A lone tyrosine stands out among the aliphatic, polar and charged side chains of a largely helical site on the target, a hemerythrin family protein from a Rhodospirillales bacterium. The binder is a helical miniprotein of 64 residues.

Target sequence: MPLTLWTDKYEVGVESLDADHIIIFSLINYIDEAIRLDASQKTIHRMLRVLILLAVEHFQREEILMNKNAYPDTKAHTAEHHKIVKKLQSLIEAYEKSPTANVSGEIINVLAAWMNGHVMETDMRYRPFLTGQEASPRDAASEQPQAEPEQPVGSGP

Starting binder: MDIDFKDEERKKELIKEAIEDMFEILIKNRHKMSGGNFRLLLEILFNIARWFFRVLDDEDDDDQ

All structures here are computed, and each reported effect rests on a prediction of the interface, with nothing measured.

The tyrosine is target Tyr30. In the starting model it meets Met22 and Leu26 from the binder's second helix, and Leu41 and Ile44 from its third. The second helix also runs past target Arg46, Val50 and Leu53. Every substitution below is in the binder. Each variant is built on and compared with the reference, the best design so far, which is initially the starting binder.

Problem. Is p.Leu41Ile predicted to compromise recognition of the target?

Solution. Yes, predicted recognition suffers. Either side chain at this third-helix position packs against target Tyr30 and Glu33, but elsewhere binder Ile25 loses target Met47. Binder Arg54 also gains a salt bridge to target Asp20 while coming near the like charge of target Arg61. Isoleucine branches closer to the backbone than leucine and may fit less comfortably here. The reference stays.

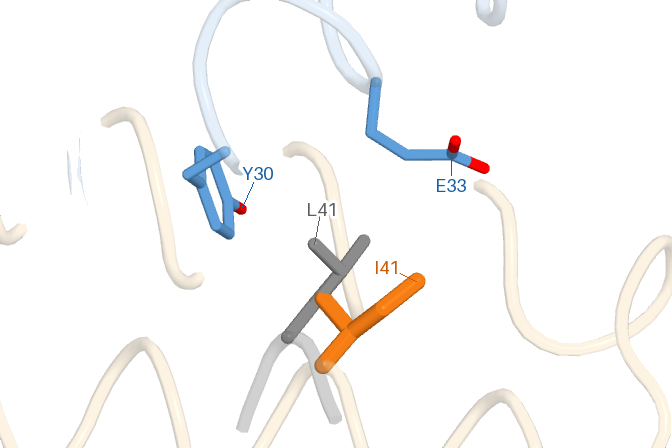
The p.Leu41Ile substitution beside target Tyr30 and Glu33, with the old side chain gray, the new one orange and target residues blue. Throughout, dashed lines are the polar contacts of just the one model drawn; the text counts only contacts that most of the models share.

Problem. Is the p.Ile3Phe/p.Leu14Met variant predicted to strengthen or weaken binding?

Solution. Neither; predicted binding stays about the same. In the first helix, Phe3 keeps isoleucine's contacts with target Ile52 and Gln89 and adds Val85 and Leu88. In the second, Met14 retains target Arg49 but gives up Arg46 and Val50. Binder Glu17 loses its salt bridge to target Arg46, while binder Met33 gains target Leu37. Gains and losses may cancel, and neither substitution is kept.

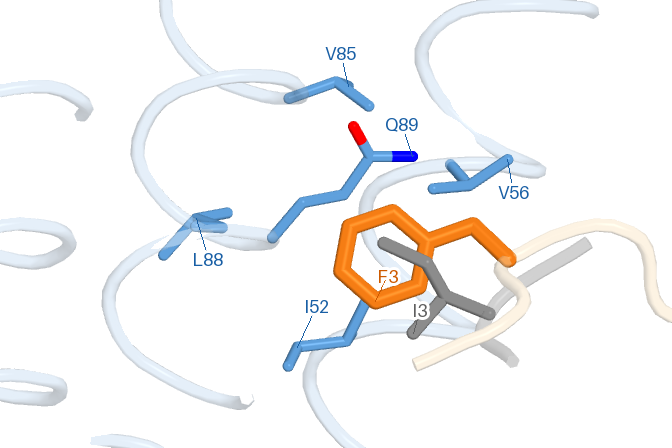
The p.Ile3Phe substitution with target Ile52, Val56, Val85, Leu88 and Gln89.

Problem. Is the p.Leu14Phe version expected to be a better binder than the reference?

Solution. No, it is expected to be poorer, and it is dropped. Phenylalanine lies against target Arg46, Arg49 and Val50, just as leucine does, so the contacts do not explain the loss. A rigid ring may be too bulky for the space between the arginines.

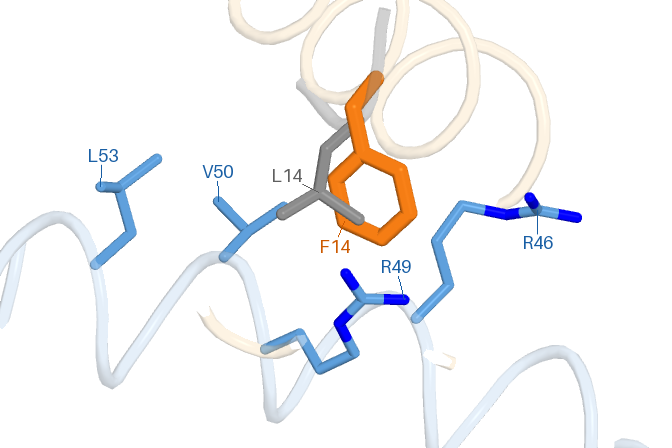
The p.Leu14Phe substitution with target Arg46, Arg49, Val50 and Leu53.

Problem. What is the predicted verdict on p.Asp63Asn?

Solution. Neutral. Position 63 lies at the far end of the binder's third helix, where neither residue makes steady contact with the target. Removing a charge there appears to matter little, and Asp63 remains.

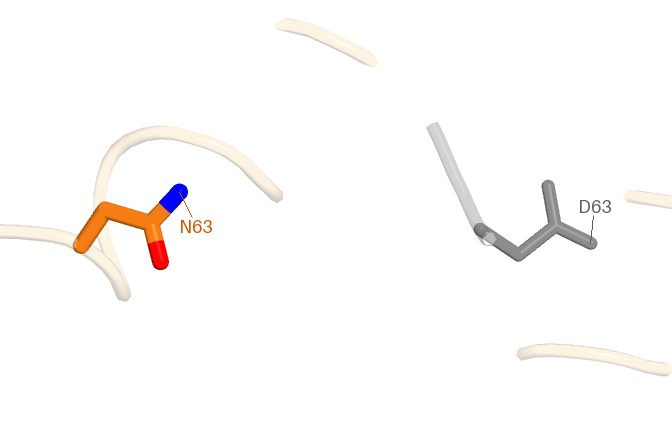
The p.Asp63Asn substitution, with the old binder laid onto the new pose and no target residue near enough to draw.

Problem. Say whether p.Asn37Leu/p.Asn47Lys raises predicted binding.

Solution. It does. At binder position 37, in the third helix, a hydrogen bond to target Glu33 gives way to leucine packing against that residue. Farther along, Asn47 only grazes target Ile23, whereas Lys47 rests on both Ile22 and Ile23. Binder Met22 loses target Met47. Lysine's long hydrocarbon stem can cover nonpolar surface while leaving its charge in water, which may help, but the credit cannot be divided between the substitutions. Both enter the reference.

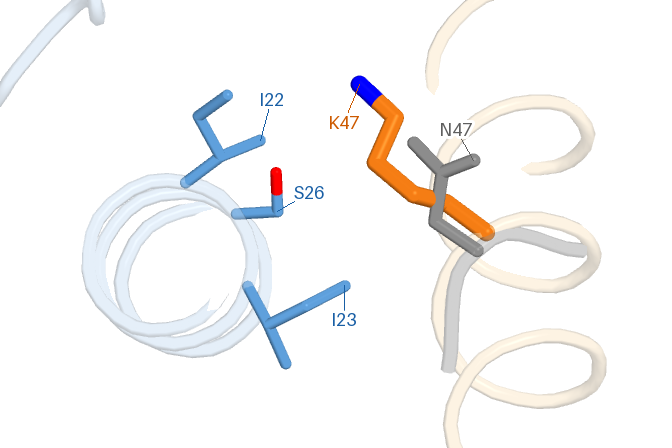
The p.Asn47Lys substitution with target Ile22, Ile23 and Ser26.

Problem. In the model, does p.Leu14Arg strengthen or weaken the complex?

Solution. It weakens the predicted complex greatly. Leucine nestles against target Arg46, Arg49 and Val50, but with arginine the binder cannot be placed reliably, so its new contacts are unknown. Repulsion from the target's arginines is a plausible cause. Leu14 stays.

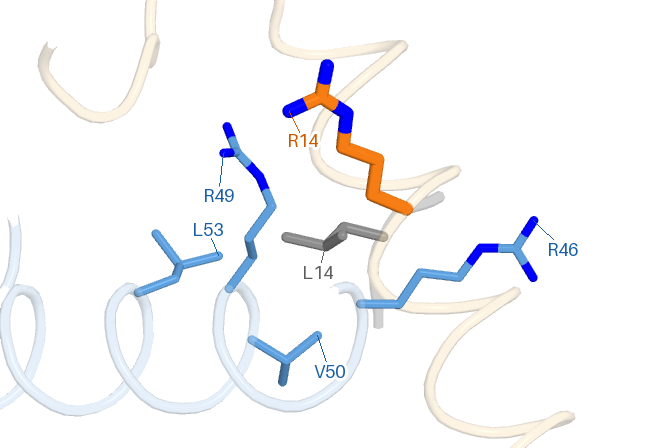
The p.Leu14Arg substitution with target Arg46, Arg49, Val50 and Leu53.

Problem. Is p.Phe5Ile expected to compromise recognition?

Solution. No, predicted recognition is essentially unaffected. Phe5, in the binder's first helix, leans on target Leu53, while the smaller isoleucine finds no lasting partner. That contact seems dispensable, perhaps because binder Lys11 and Ile15 also cover target Leu53. The reference is unchanged.

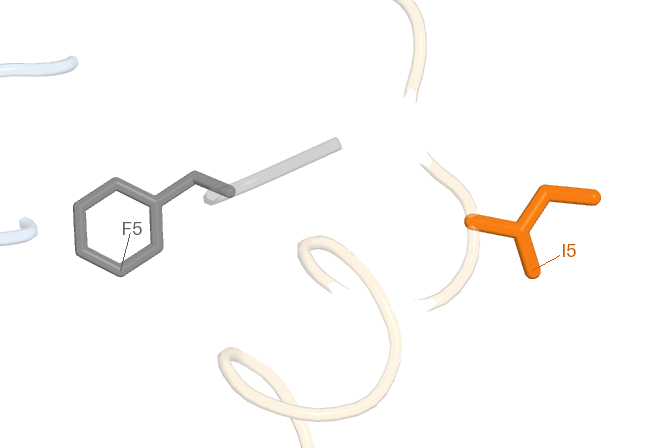
The p.Phe5Ile substitution, with the old binder laid onto the new pose and no target residue close enough to show.

Problem. Is the p.Leu26Met variant predicted to bind more strongly or more weakly?

Solution. More weakly, by prediction, so it is set aside. In the current reference, binder Leu26 only brushes target Tyr30, whereas methionine packs against the ring. The added contact does not account for the result. Leucine may better support the binder's own helices, or methionine may pay a price for losing its flexibility.

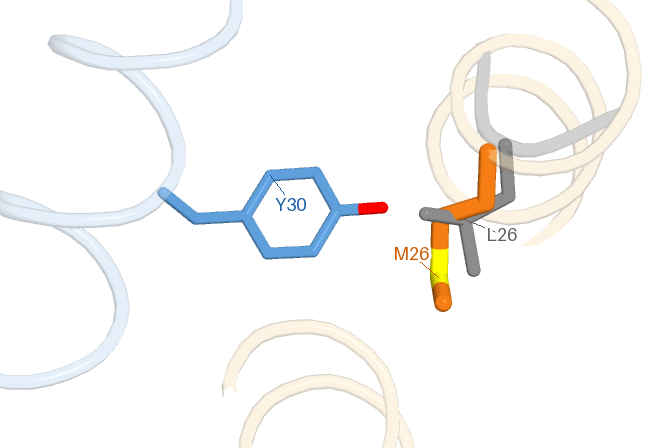
The p.Leu26Met substitution beside target Tyr30.

Problem. Would p.Trp51Leu be expected to make a better binder than the reference?

Solution. No, the predictions put them on par. From the third helix, tryptophan spans target Ile23 and Leu54, while leucine reaches only Leu54. A smaller nonpolar side chain apparently suffices here, but with nothing gained, Trp51 is retained.

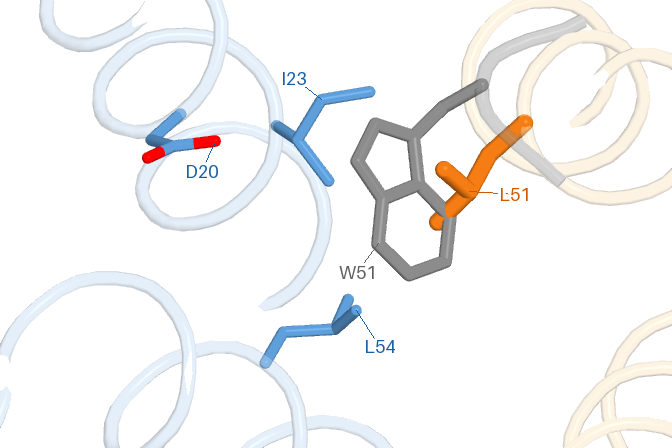
The p.Trp51Leu substitution with target Asp20, Ile23 and Leu54.

Problem. What verdict does the model give on p.Leu37Val/p.Lys47Asp?

Solution. Strongly detrimental to predicted binding. Binder Val37 still packs against target Glu33, but Asp47 loses lysine's hold on target Ile22 and Ile23. A short, charged side chain is ill suited to covering isoleucines, which makes aspartate the likelier cause. Valine is also a poor helix former, however, and may contribute. Both are discarded.

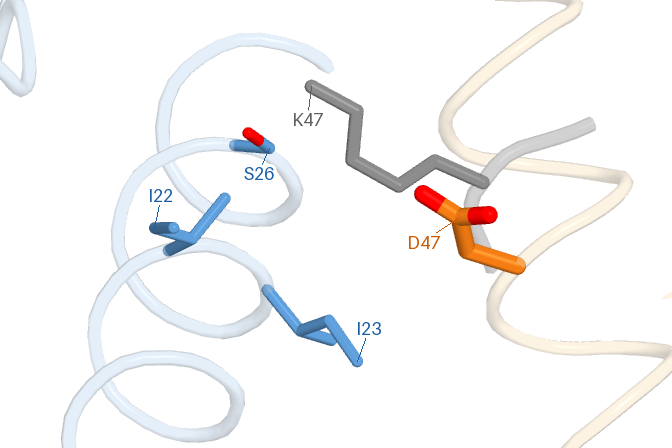
The p.Lys47Asp substitution with target Ile22, Ile23 and Ser26.

Problem. Say whether p.Leu40Phe raises computed binding.

Solution. It does. Leu40, in the binder's third helix, has no steady partner on the target, whereas phenylalanine reaches target Pro2 and Asn29. Binder Met33 also picks up target Leu37. Aromatic rings pack well against proline, and the larger side chain probably fills a gap that leucine leaves open. This variant becomes the reference.

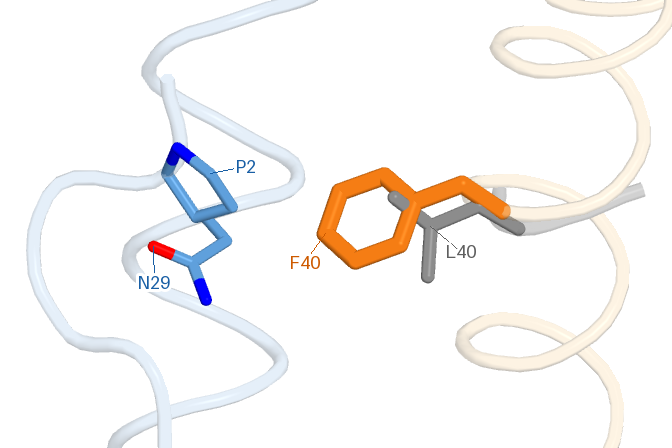
The p.Leu40Phe substitution with target Pro2 and Asn29.

Problem. Does p.Leu14Met/p.Phe23Tyr strengthen or weaken the modelled complex?

Solution. It does neither. Binder Met14 again keeps target Arg49 while losing Arg46 and Val50, and the salt bridge from binder Glu17 to target Arg46 again disappears. At binder position 23, both rings merely skim target Tyr30. Methionine thus seems tolerable at 14, perhaps because it is nonpolar and pliable, although it appears only alongside other substitutions. The reference stands.

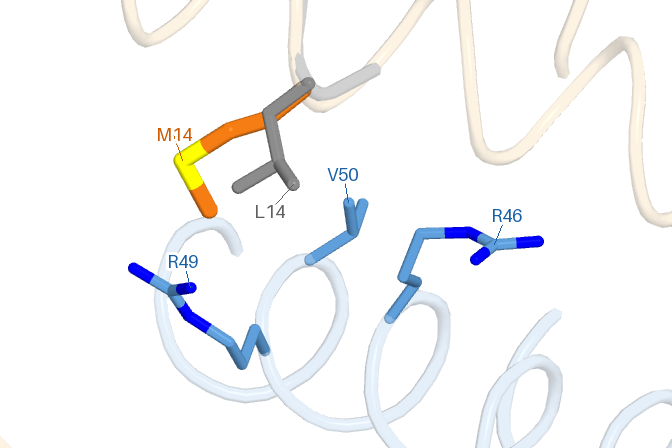
The p.Leu14Met substitution with target Arg46, Arg49 and Val50.

Problem. Does p.Glu17Leu/p.Leu26Arg compromise predicted recognition?

Solution. Yes, severely. Binder Leu17 still touches target Arg46 but cannot form glutamate's salt bridge, and Arg26, like leucine, hardly meets target Tyr30. Elsewhere binder Leu41 loses target Glu33 and binder Ile48 loses target Leu27, while binder Met1 and Trp51 gain target Ile52 and Glu57, respectively. Since the bridge also vanishes in the neutral Met14 variants, its loss alone may not explain this drop. A charge at 26 could disturb helix packing, but neither substitution is isolated, and neither is kept.

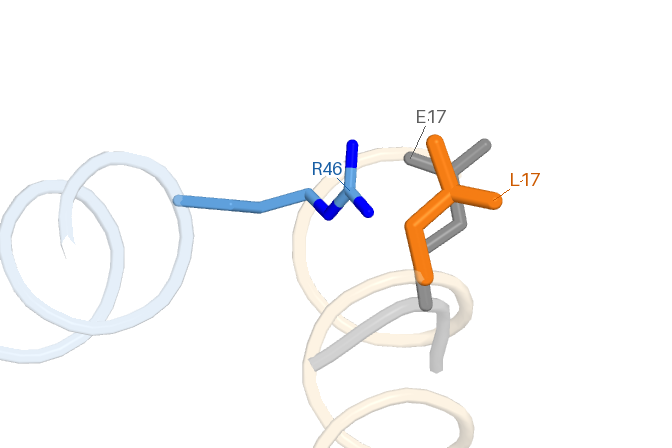
The p.Glu17Leu substitution beside target Arg46.

Problem. Is the p.Leu41Met variant predicted to strengthen or weaken binding?

Solution. Neither; predicted binding is about level. Methionine preserves the packing on target Tyr30 and Glu33 and extends to target Leu37. Unlike isoleucine, it has no branch next to the backbone, which may let it stand in for leucine. Leu41 remains.

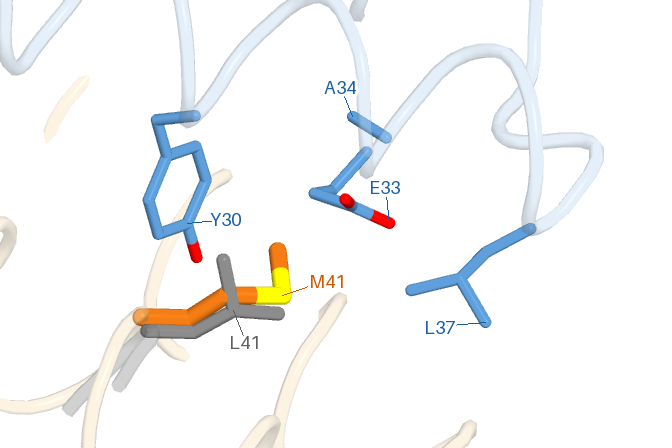
The p.Leu41Met substitution with target Tyr30, Glu33, Ala34 and Leu37.

Problem. Is the p.Asp4Tyr version predicted to outperform the reference as a binder?

Solution. No, they are predicted to be comparable. Asp4, in the first helix, has no stable contact with the target, and tyrosine only grazes target Gln60. The ring probably buries too little surface to matter, and it is not adopted.

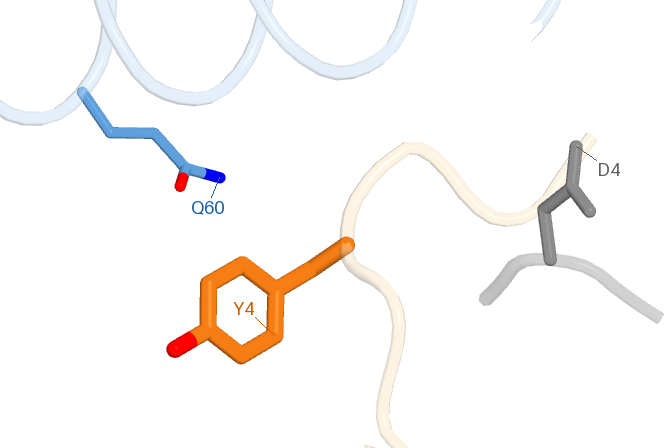
The p.Asp4Tyr substitution near target Gln60, with the old binder laid onto the new pose.

Problem. What is the computed verdict on p.Val55Phe?

Solution. Neutral. Neither residue at this third-helix position engages the target consistently. Extra nonpolar bulk presumably achieves little without a surface to cover, and Val55 stays.

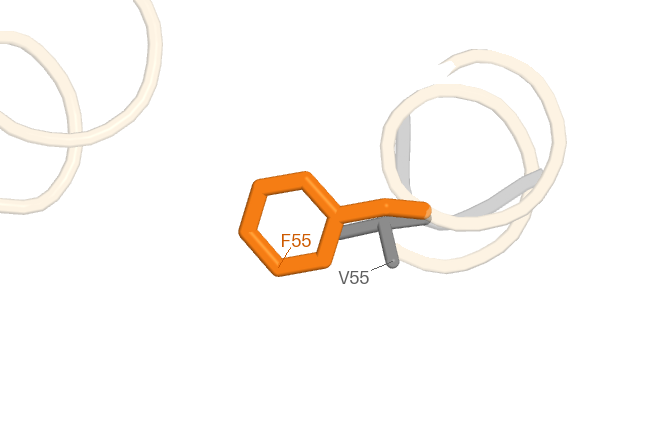
The p.Val55Phe substitution, with no target residue near enough to draw.

Problem. Say whether p.Asp61Glu raises predicted binding.

Solution. It does not; predicted binding is flat. The substitution lengthens a side chain in the binder's acidic tail and keeps its charge. Neither form settles against the target, and the reference is unchanged.

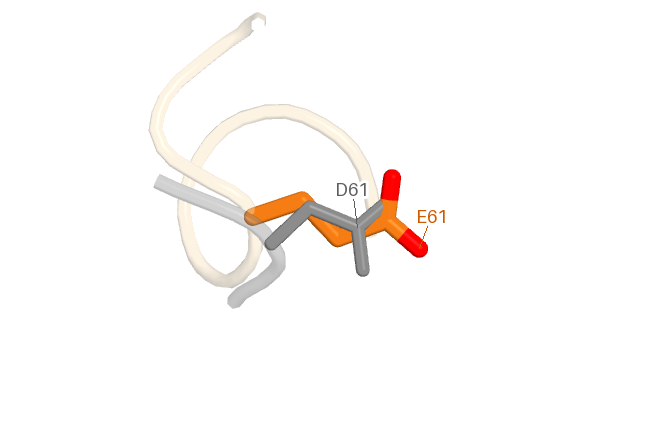
The p.Asp61Glu substitution, with no target residue within drawing range.

Problem. Is p.Phe23Leu expected to strengthen or weaken the complex?

Solution. Neither, according to the prediction. Leucine, like phenylalanine, makes only glancing contact with target Tyr30, and binder Met1 picks up target Val85. Taken with the Tyr23 variant, this suggests that the position accepts various large side chains. Phe23 is retained.

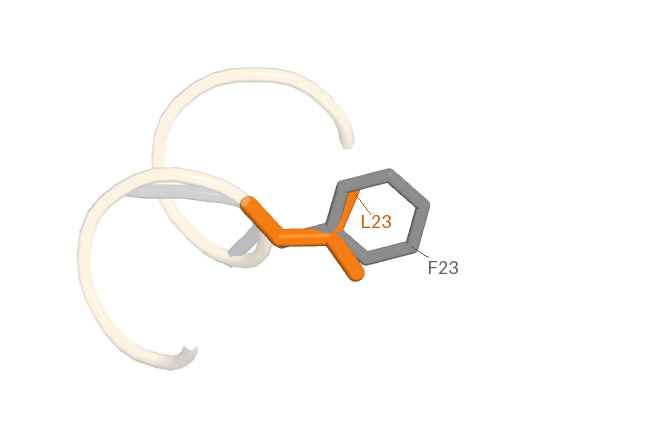
The p.Phe23Leu substitution, with no target residue close enough to show.

Problem. Is p.Leu41Ser predicted to compromise recognition?

Solution. Yes, predicted recognition falls sharply. Serine scarcely reaches target Tyr30 and Glu33, against which leucine packs. Binder Met1 and Phe40 gain target Ile52 and Leu5, respectively, and binder Arg10 comes near the like charge of target Arg49. A small polar residue at 41 probably leaves a hollow beside the tyrosine, one that leucine and methionine fill well and isoleucine less well. The reference stays.

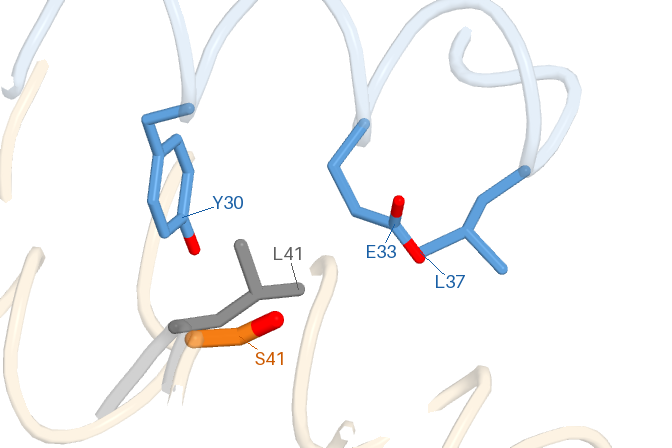
The p.Leu41Ser substitution with target Tyr30, Glu33 and Leu37.

The best design overall is p.Asn37Leu/p.Leu40Phe/p.Asn47Lys. It is predicted to bind better than the starting binder, and its interface is modelled with confidence.

Final binder: MDIDFKDEERKKELIKEAIEDMFEILIKNRHKMSGGLFRFLLEILFKIARWFFRVLDDEDDDDQ

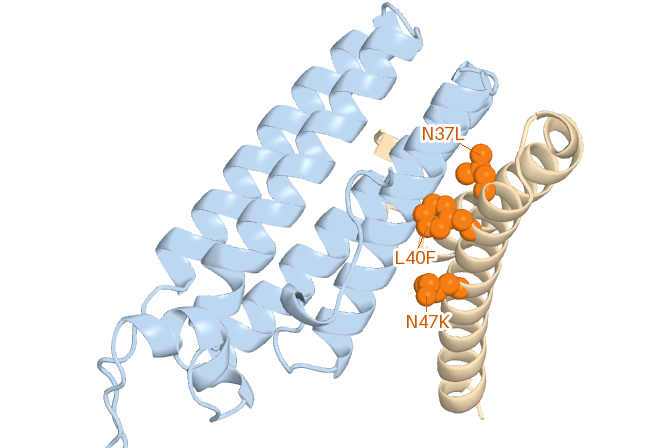
The final complex, with the target pale blue, the binder pale orange and the side chains that differ from the start as orange spheres.

Against this target, the predictions favor close nonpolar packing from the binder's second and third helices. Target Tyr30 is surrounded by binder Met22, Leu41 and Ile44, with leucine or methionine preferred at 41. Binder position 14 suits leucine, and apparently tolerates methionine, against the patch formed by target Arg46, Arg49 and Val50. Nearby, binder Glu17 and Asp21 pair with target Arg46, and binder Lys11 with target Glu57, although these salt bridges are not tested individually.

Along the third helix, the predictions favor phenylalanine at 40 against target Pro2 and Asn29. They also favor, as a pair, leucine at 37 on target Glu33 and lysine at 47 across target Ile22 and Ile23.

They disfavor arginine or phenylalanine at binder position 14, serine or isoleucine at 41, methionine at 26, and the combinations of Val37 with Asp47 and Leu17 with Arg26. The substitutions tried in the first helix and acidic tail make little predicted difference, so the features to preserve are side chains whose size, shape and charge match the surface around target Tyr30 and Arg46.